Student: The target is an HMA domain-containing protein from Phytohabitans suffuscus: MPAAFSLTVAGMTTAFTAMDVVSIVENLPGVHRAQASVPAGRVVVDADPAGIDPHTLAAVLTTAGYPSLLEQP

The starting nanobody, numbered sequentially along its chain, is: EVQLVESGGGLVQPGGSLRLSCAASGYISGIEAMGWYRQAPGKGREFVAAISRGGSTLYADSVKGRFTISRDNSKNTVYLQMNSLRAEDTAVYYCAALARLGGPTEYWGQGTQVTVSS

Co-folded model of the target and the binder:
């Protein structure tokens, strides 16, 4: 069952960095699409939680040089 | 370090076309995206178009359908095909590249002037 996961992403301050963040996330297995907002410093990821642990999203982006946190209640 | 050299700017009539080129050199293996920004007199620098290493493209709404970005990986060069040019497209066009050198870093060319005037 697909779900949407929001992440706070540091360093995503231009269209180019947003494009890079989206590309990284969309290449992960279980991810269907990602949408970035530079003003909000946020990416929303549509993914199947059975196919990917949402904490992996934050870890992968952080390793790529975009310190990231999964936003959850 | 990445160096970017733009070419192809000039004077063109409204409705005309130009093709910009941007050649990258130096540490090119780290480049993840290349593209273009522009700056018109009295305005801030605005995004125009970008293409990723994997071939995905992104365009500003103001240029969609008129501009096409493409890449020749064998030459480390990106092209911006600008069709149906309008006076409001007049600007200095800057090539930009995003590279990951431990973290994301953006590099800029010196700019090439595009003037659309009758």
């Amino acid at each position: 069952m697909p779900a949407a996961f929001s992440l706070t992403v540091a360093g995503m301050t231009t269209a180019f960095t947003a494009m890079d963040v989206v590309s990284i996330v969309e290449n992960l297995p279980g991810v269907h699409r990602a949408q970035a907002s530079v003003p909000a410093g946020r990416v929303v990821v549509d993914a199947d939680p059975a196919g990917i642990d949402p904490h992996t999203l934050a870890a992968v982006l952080t390793t790529a040089g975009y310190p990231s946190l999964l936003e959850q209640p | 370090e990445v160096q970017l050299v733009e070419s192809g700017g000039g004077l063109v009539q409204p409705g005309g076309s130009l093709r910009l080129s941007c050649a990258a050199s130096g540490y090119i293996s780290g480049i993840e995206a290349m593209g273009w920004y522009r700056q018109a007199p009295g305005k801030g620098r605005e995004f125009v178009a970008a293409i990723s290493r994997g071939g995905s493209t992104l365009y500003a709404d103001s240029v969609k359908g008129r501009f096409t970005i493409s890449r020749d990986n064998s030459k480390n060069t990106v092209y911006l095909q600008m069709n149906s040019l309008r006076a409001e497209d007049t600007a200095v066009y800057y090539c930009a590249a995003l590279a990951r050198l431990g973290g994301p870093t953006e590099y800029w060319g010196q700019g090439t002037q595009v003037t659309v005037s009758s």

Tutor: All structures and outcomes here are model predictions, plausible but untested by experiment.

Student: Is I51A an upgrade over the starting design?

Tutor: No, it's a predicted sideways move. This CDR2 position only grazes target M19 with either side chain. Binder A50 loses its packing on M19, at little apparent cost.

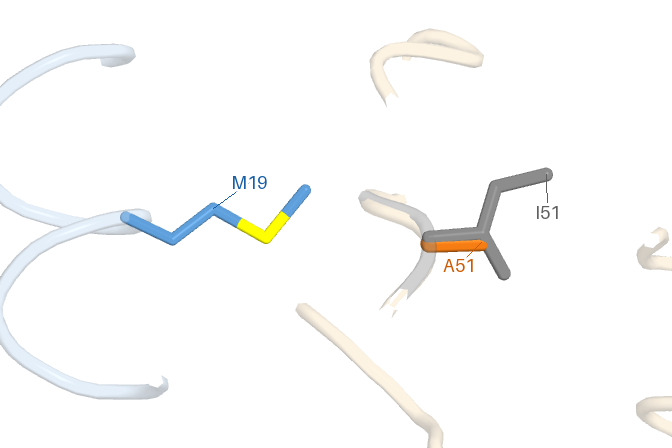
I51A beside target M19, with the old side chain gray, the new one orange and target residues blue. Here and below, any dashes link polar atoms that lie close in one sampled model; the text counts only contacts that most of the models share.

Student: Does A50I/L98V improve binding, or is it a liability?

Tutor: It's a major predicted liability. Binder A50 in CDR2 sits against target F16 and M19, and L98 in CDR3 against F16, T17 and D20. The variant has no reliable docking position. Isoleucine may crowd the site, or valine may fall short.

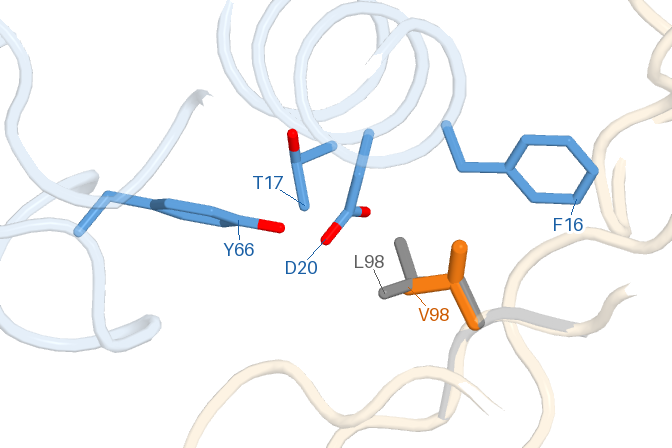
L98V laid onto the earlier pose, with target F16, T17, D20 and Y66.

Student: Does A33I increase binding, decrease it or leave it unchanged?

Tutor: It increases predicted binding. In CDR1, alanine hardly reaches target F16 and M19, whereas isoleucine nestles against both and D20, probably filling a hydrophobic gap. Binder L58 also replaces S52 against M19. This becomes the working design.

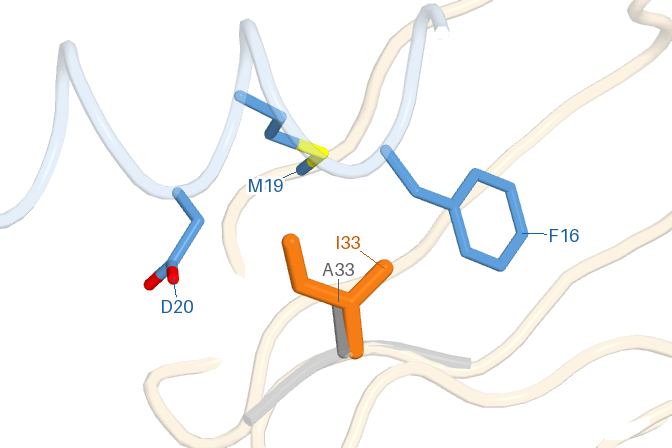
A33I with target F16, M19 and D20.

Student: What does I33W mean for binding?

Tutor: Greatly reduced binding, in the model. Tryptophan packs on target M19 and V22 and hydrogen-bonds to the M19 backbone, but the pose shifts. Despite new contacts with target S23 and E26, binder Y37, F47 and A50 all lose their packing on F16. The ring seems too large for isoleucine's place.

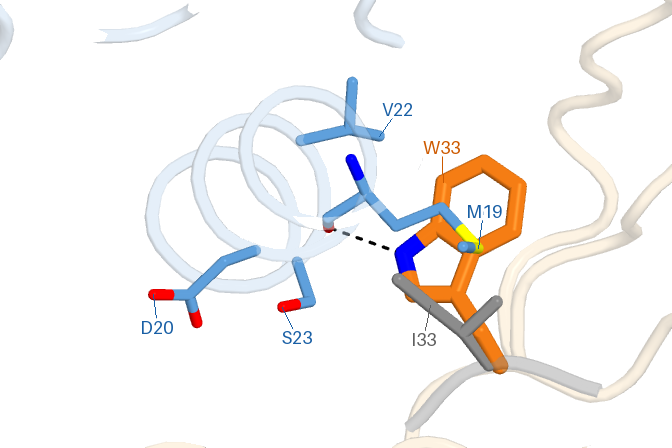
I33W with target M19, D20, V22 and S23, the old binder laid onto the new pose.

Student: Does G103H make the nanobody bind better?

Tutor: No, predicted binding stays about the same. This CDR3 glycine only brushes target A64, and histidine finds no lasting partner.

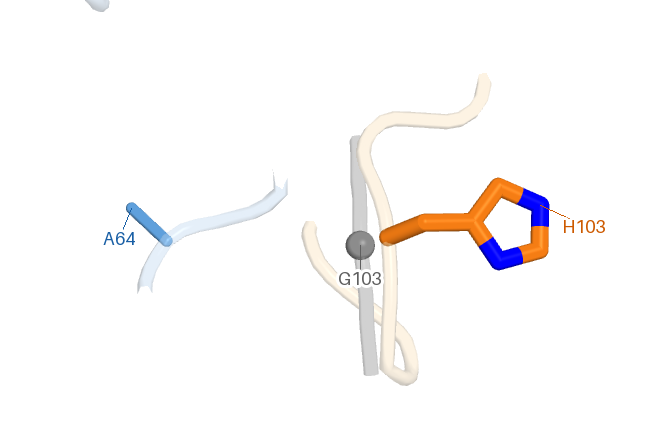
G103H near target A64.

Student: Is A50I/R100K affinity-enhancing, affinity-reducing or neutral?

Tutor: Strongly affinity-reducing, by prediction, with no dependable pose. Binder R100 in CDR3 forms a salt bridge with target D20 and lies against I24. Lysine keeps the charge but has a different reach, while isoleucine again adds bulk beside target F16. Either could be responsible.

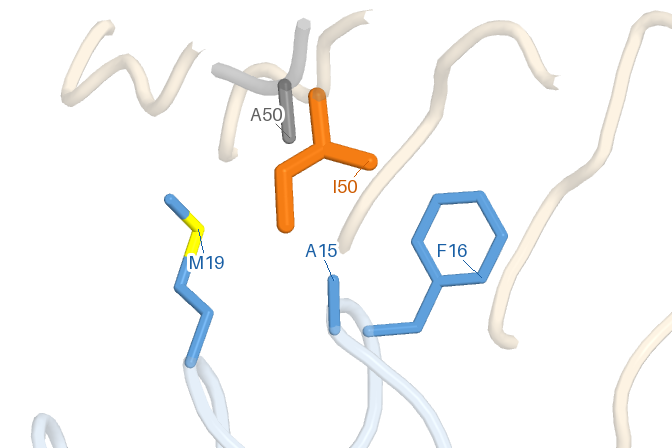
A50I with target A15, F16 and M19.

Student: Is A50Y an upgrade over the working design?

Tutor: No, it's a steep predicted downgrade, and the model cannot settle on a complex. This time position 50 changes alone, suggesting that alanine's snug fit against target F16 and M19 leaves no room for a ring.

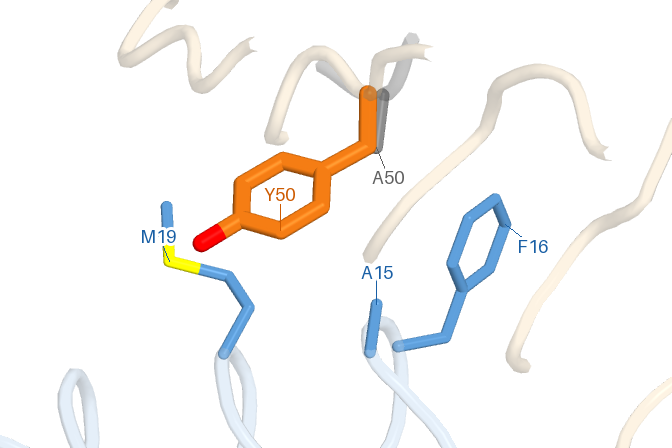
A50Y with target A15, F16 and M19.

Student: Does I33V/P104R help binding or hurt it?

Tutor: It's expected to hurt. Valine keeps isoleucine's contacts. In CDR3, proline rests on target G65 and Y66; arginine instead lies along D20, A64 and Y66, adding a salt bridge to D20 and a hydrogen bond to the A64 backbone. However, binder E106 stops packing on target T14. New polar contacts don't guarantee a gain.

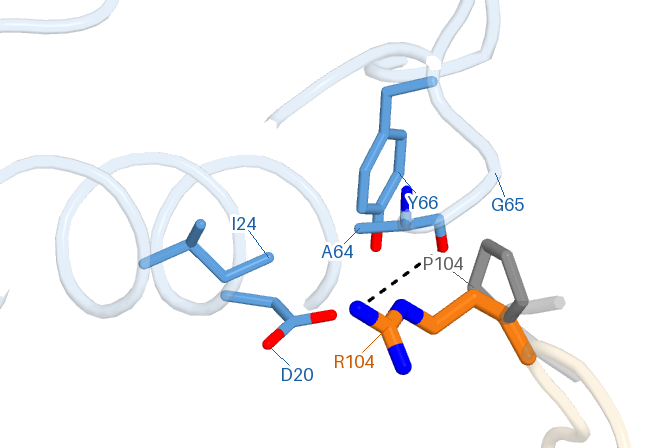
P104R with target D20, I24, A64, G65 and Y66.

Student: How would you classify the effect of I51E/E106I on binding?

Tutor: Essentially unchanged, as computed. Position 51 still only skims target M19. In CDR3, E106 packs on and hydrogen-bonds to target T14, while isoleucine just grazes T14 and F16. That bond looks dispensable, at least in this pairing.

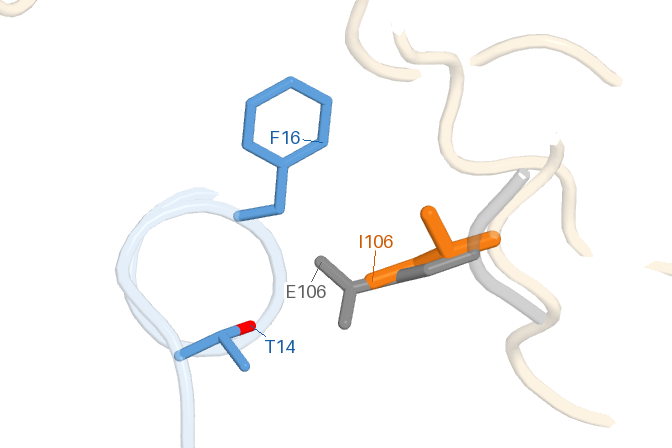
E106I with target T14 and F16.

Student: What is the binding consequence of A50I/A96S?

Tutor: Sharply reduced predicted binding, with no credible pose. Binder A50 and A96, the latter in CDR3, both touch target F16. Extra bulk or a polar hydroxyl could each disturb that ring's nonpolar pocket. Every variant so far that enlarges position 50 fares badly, though A50I is never seen alone.

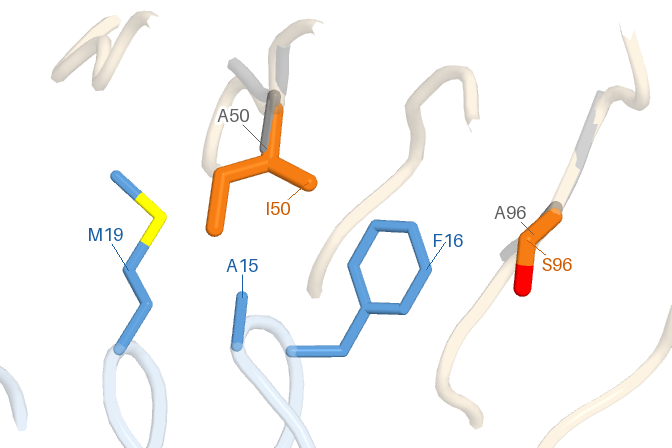
A50I/A96S with target A15, F16 and M19.

Student: Does G35S/R100A make binding better?

Tutor: No, it's modelled to bind far worse, and its placement is uncertain. Binder G35 in CDR1 lies just by target F16, where serine may intrude. Alanine at 100 cannot keep arginine's salt bridge to target D20 and is probably too short to reach I24. I can't separate the two effects.

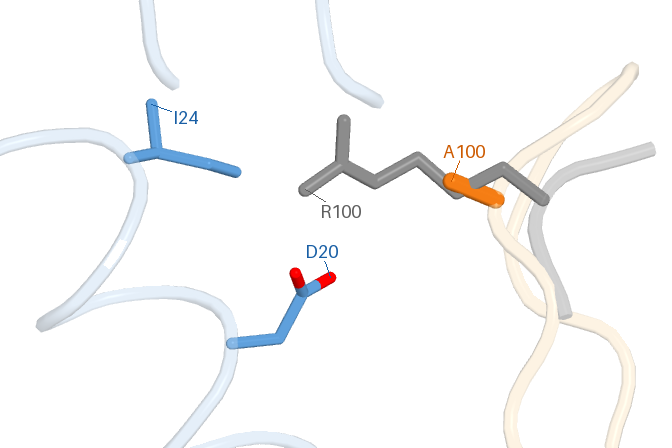
R100A laid onto the earlier pose, with target D20 and I24.

Student: Does S56R enhance affinity, reduce it or neither?

Tutor: Neither; it's predicted to be neutral. This CDR2 serine scarcely meets target M19, while arginine forms a salt bridge with target E26. Perhaps water competes too well at the interface's edge for that to pay.

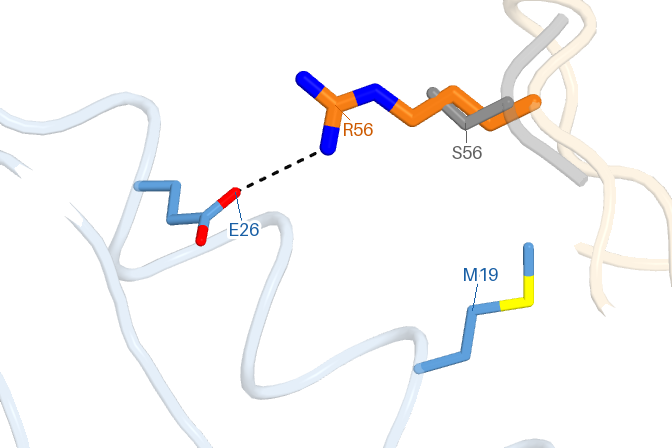
S56R with target M19 and E26.

Student: Is I33V alone an upgrade?

Tutor: No, the model makes it a sideways move. Valine, also branched and hydrophobic, covers target F16, M19 and D20 as isoleucine does. That points to P104R as the likely cost in the earlier pair, perhaps through losing proline's fit or rigidity. The working design keeps I33.

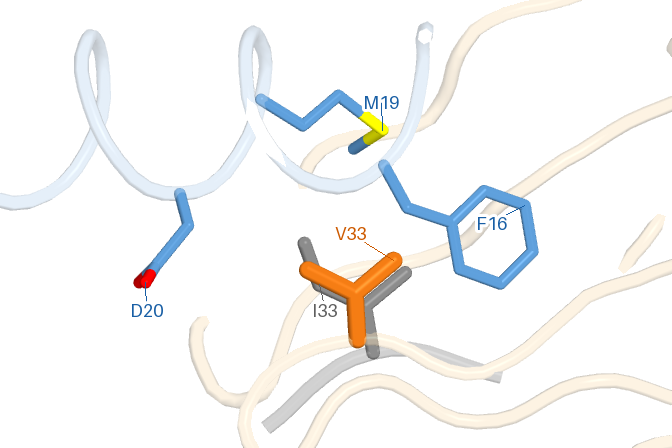
I33V with target F16, M19 and D20.

Student: Is G102A an improvement or a liability?

Tutor: Neither; its computed effect is neutral. This CDR3 position makes no sustained contact with the target as glycine or alanine.

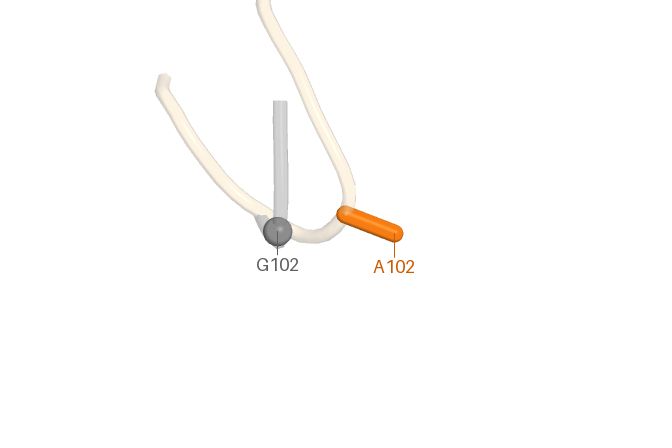
G102A, with no target residue close enough to be drawn.

Student: Is binding increased, decreased or unchanged with I33Y?

Tutor: Decreased, according to the prediction, though less than with tryptophan. Tyrosine retains the packing on target F16, M19 and D20 and hydrogen-bonds to the M19 backbone, while binder Y37 gains a bond to the F16 backbone. The contacts don't explain the loss, but both aromatic results suggest limited room.

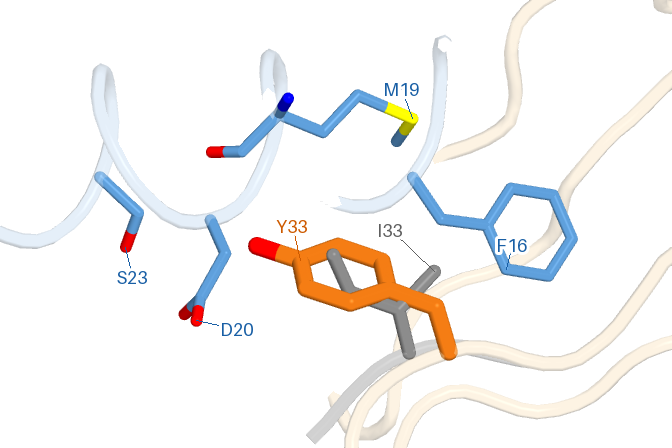
I33Y with target F16, M19, D20 and S23.

Student: How does E32I/G102H affect binding?

Tutor: It enhances predicted binding. Binder E32 in CDR1 puts a negative charge near target D20 while hardly touching it; isoleucine removes that charge and packs against D20. Histidine at 102, like glycine, has no stable target contact, and binder A50 loses its packing on M19. Relief of repulsion is a plausible reason, but neither change is isolated. Both join the working design.

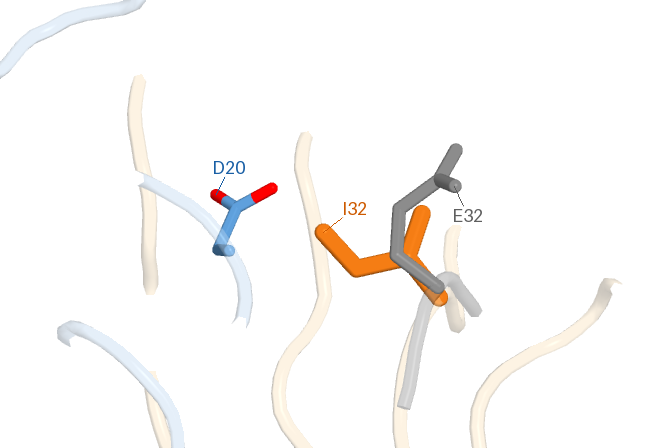
E32I beside target D20.

Student: Does S56R make this new working design bind better?

Tutor: No, predicted binding again stays about level. Arginine swaps serine's glancing contact with target M19 for the E26 salt bridge, and binder A50 regains M19, without a clear benefit. S56 stays.

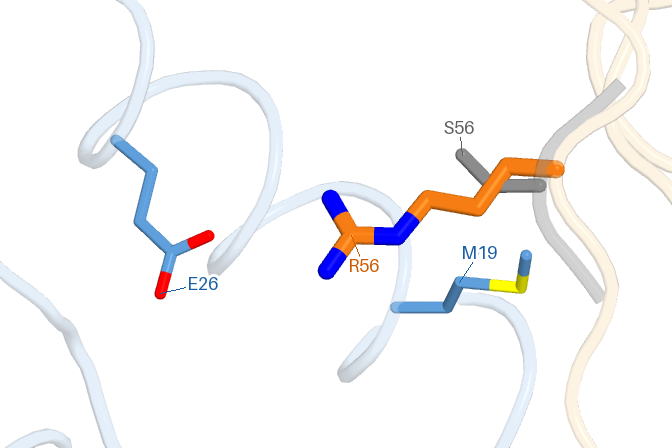
S56R with target M19 and E26.

Student: Which design comes out best overall?

Tutor: The one carrying E32I/A33I/G102H. It is predicted to bind far better than the start, with moderate confidence in its interface: EVQLVESGGGLVQPGGSLRLSCAASGYISGIIIMGWYRQAPGKGREFVAAISRGGSTLYADSVKGRFTISRDNSKNTVYLQMNSLRAEDTAVYYCAALARLHGPTEYWGQGTQVTVSS

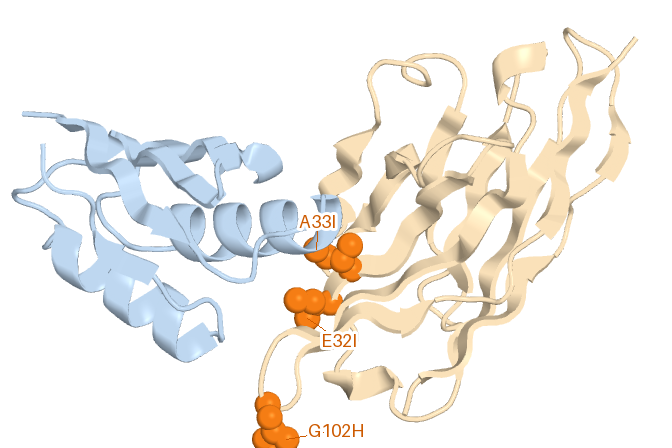
The whole final complex, target pale blue and binder pale orange, with side chains that differ from the start as orange spheres.

Student: So what does this target want from a binder?

Tutor: The predictions favor a close-fitting, largely nonpolar pocket around F16 on the target's helix, built from binder I33, A50, A96, L98 and the framework aromatics Y37 and F47. Binder I33 and L58 also cover target M19. Position 33 suits a medium branched side chain, isoleucine or valine, and position 50 appears to need a small one.

Around target D20, they favor an uncharged residue at binder 32 and keeping R100, which supplies the salt bridge and, in the final design, a hydrogen bond to the target's A64 backbone. Both inferences rest on paired changes. Proline at binder 104 suits the target's G65 and Y66 loop.

Binder positions 51, 56, 102, 103 and 106 appear tolerant of the changes tried. The predictions argue against aromatics at 33, bulk at 50, arginine at 104, and any extra polar contact that comes at the expense of the fit around target F16.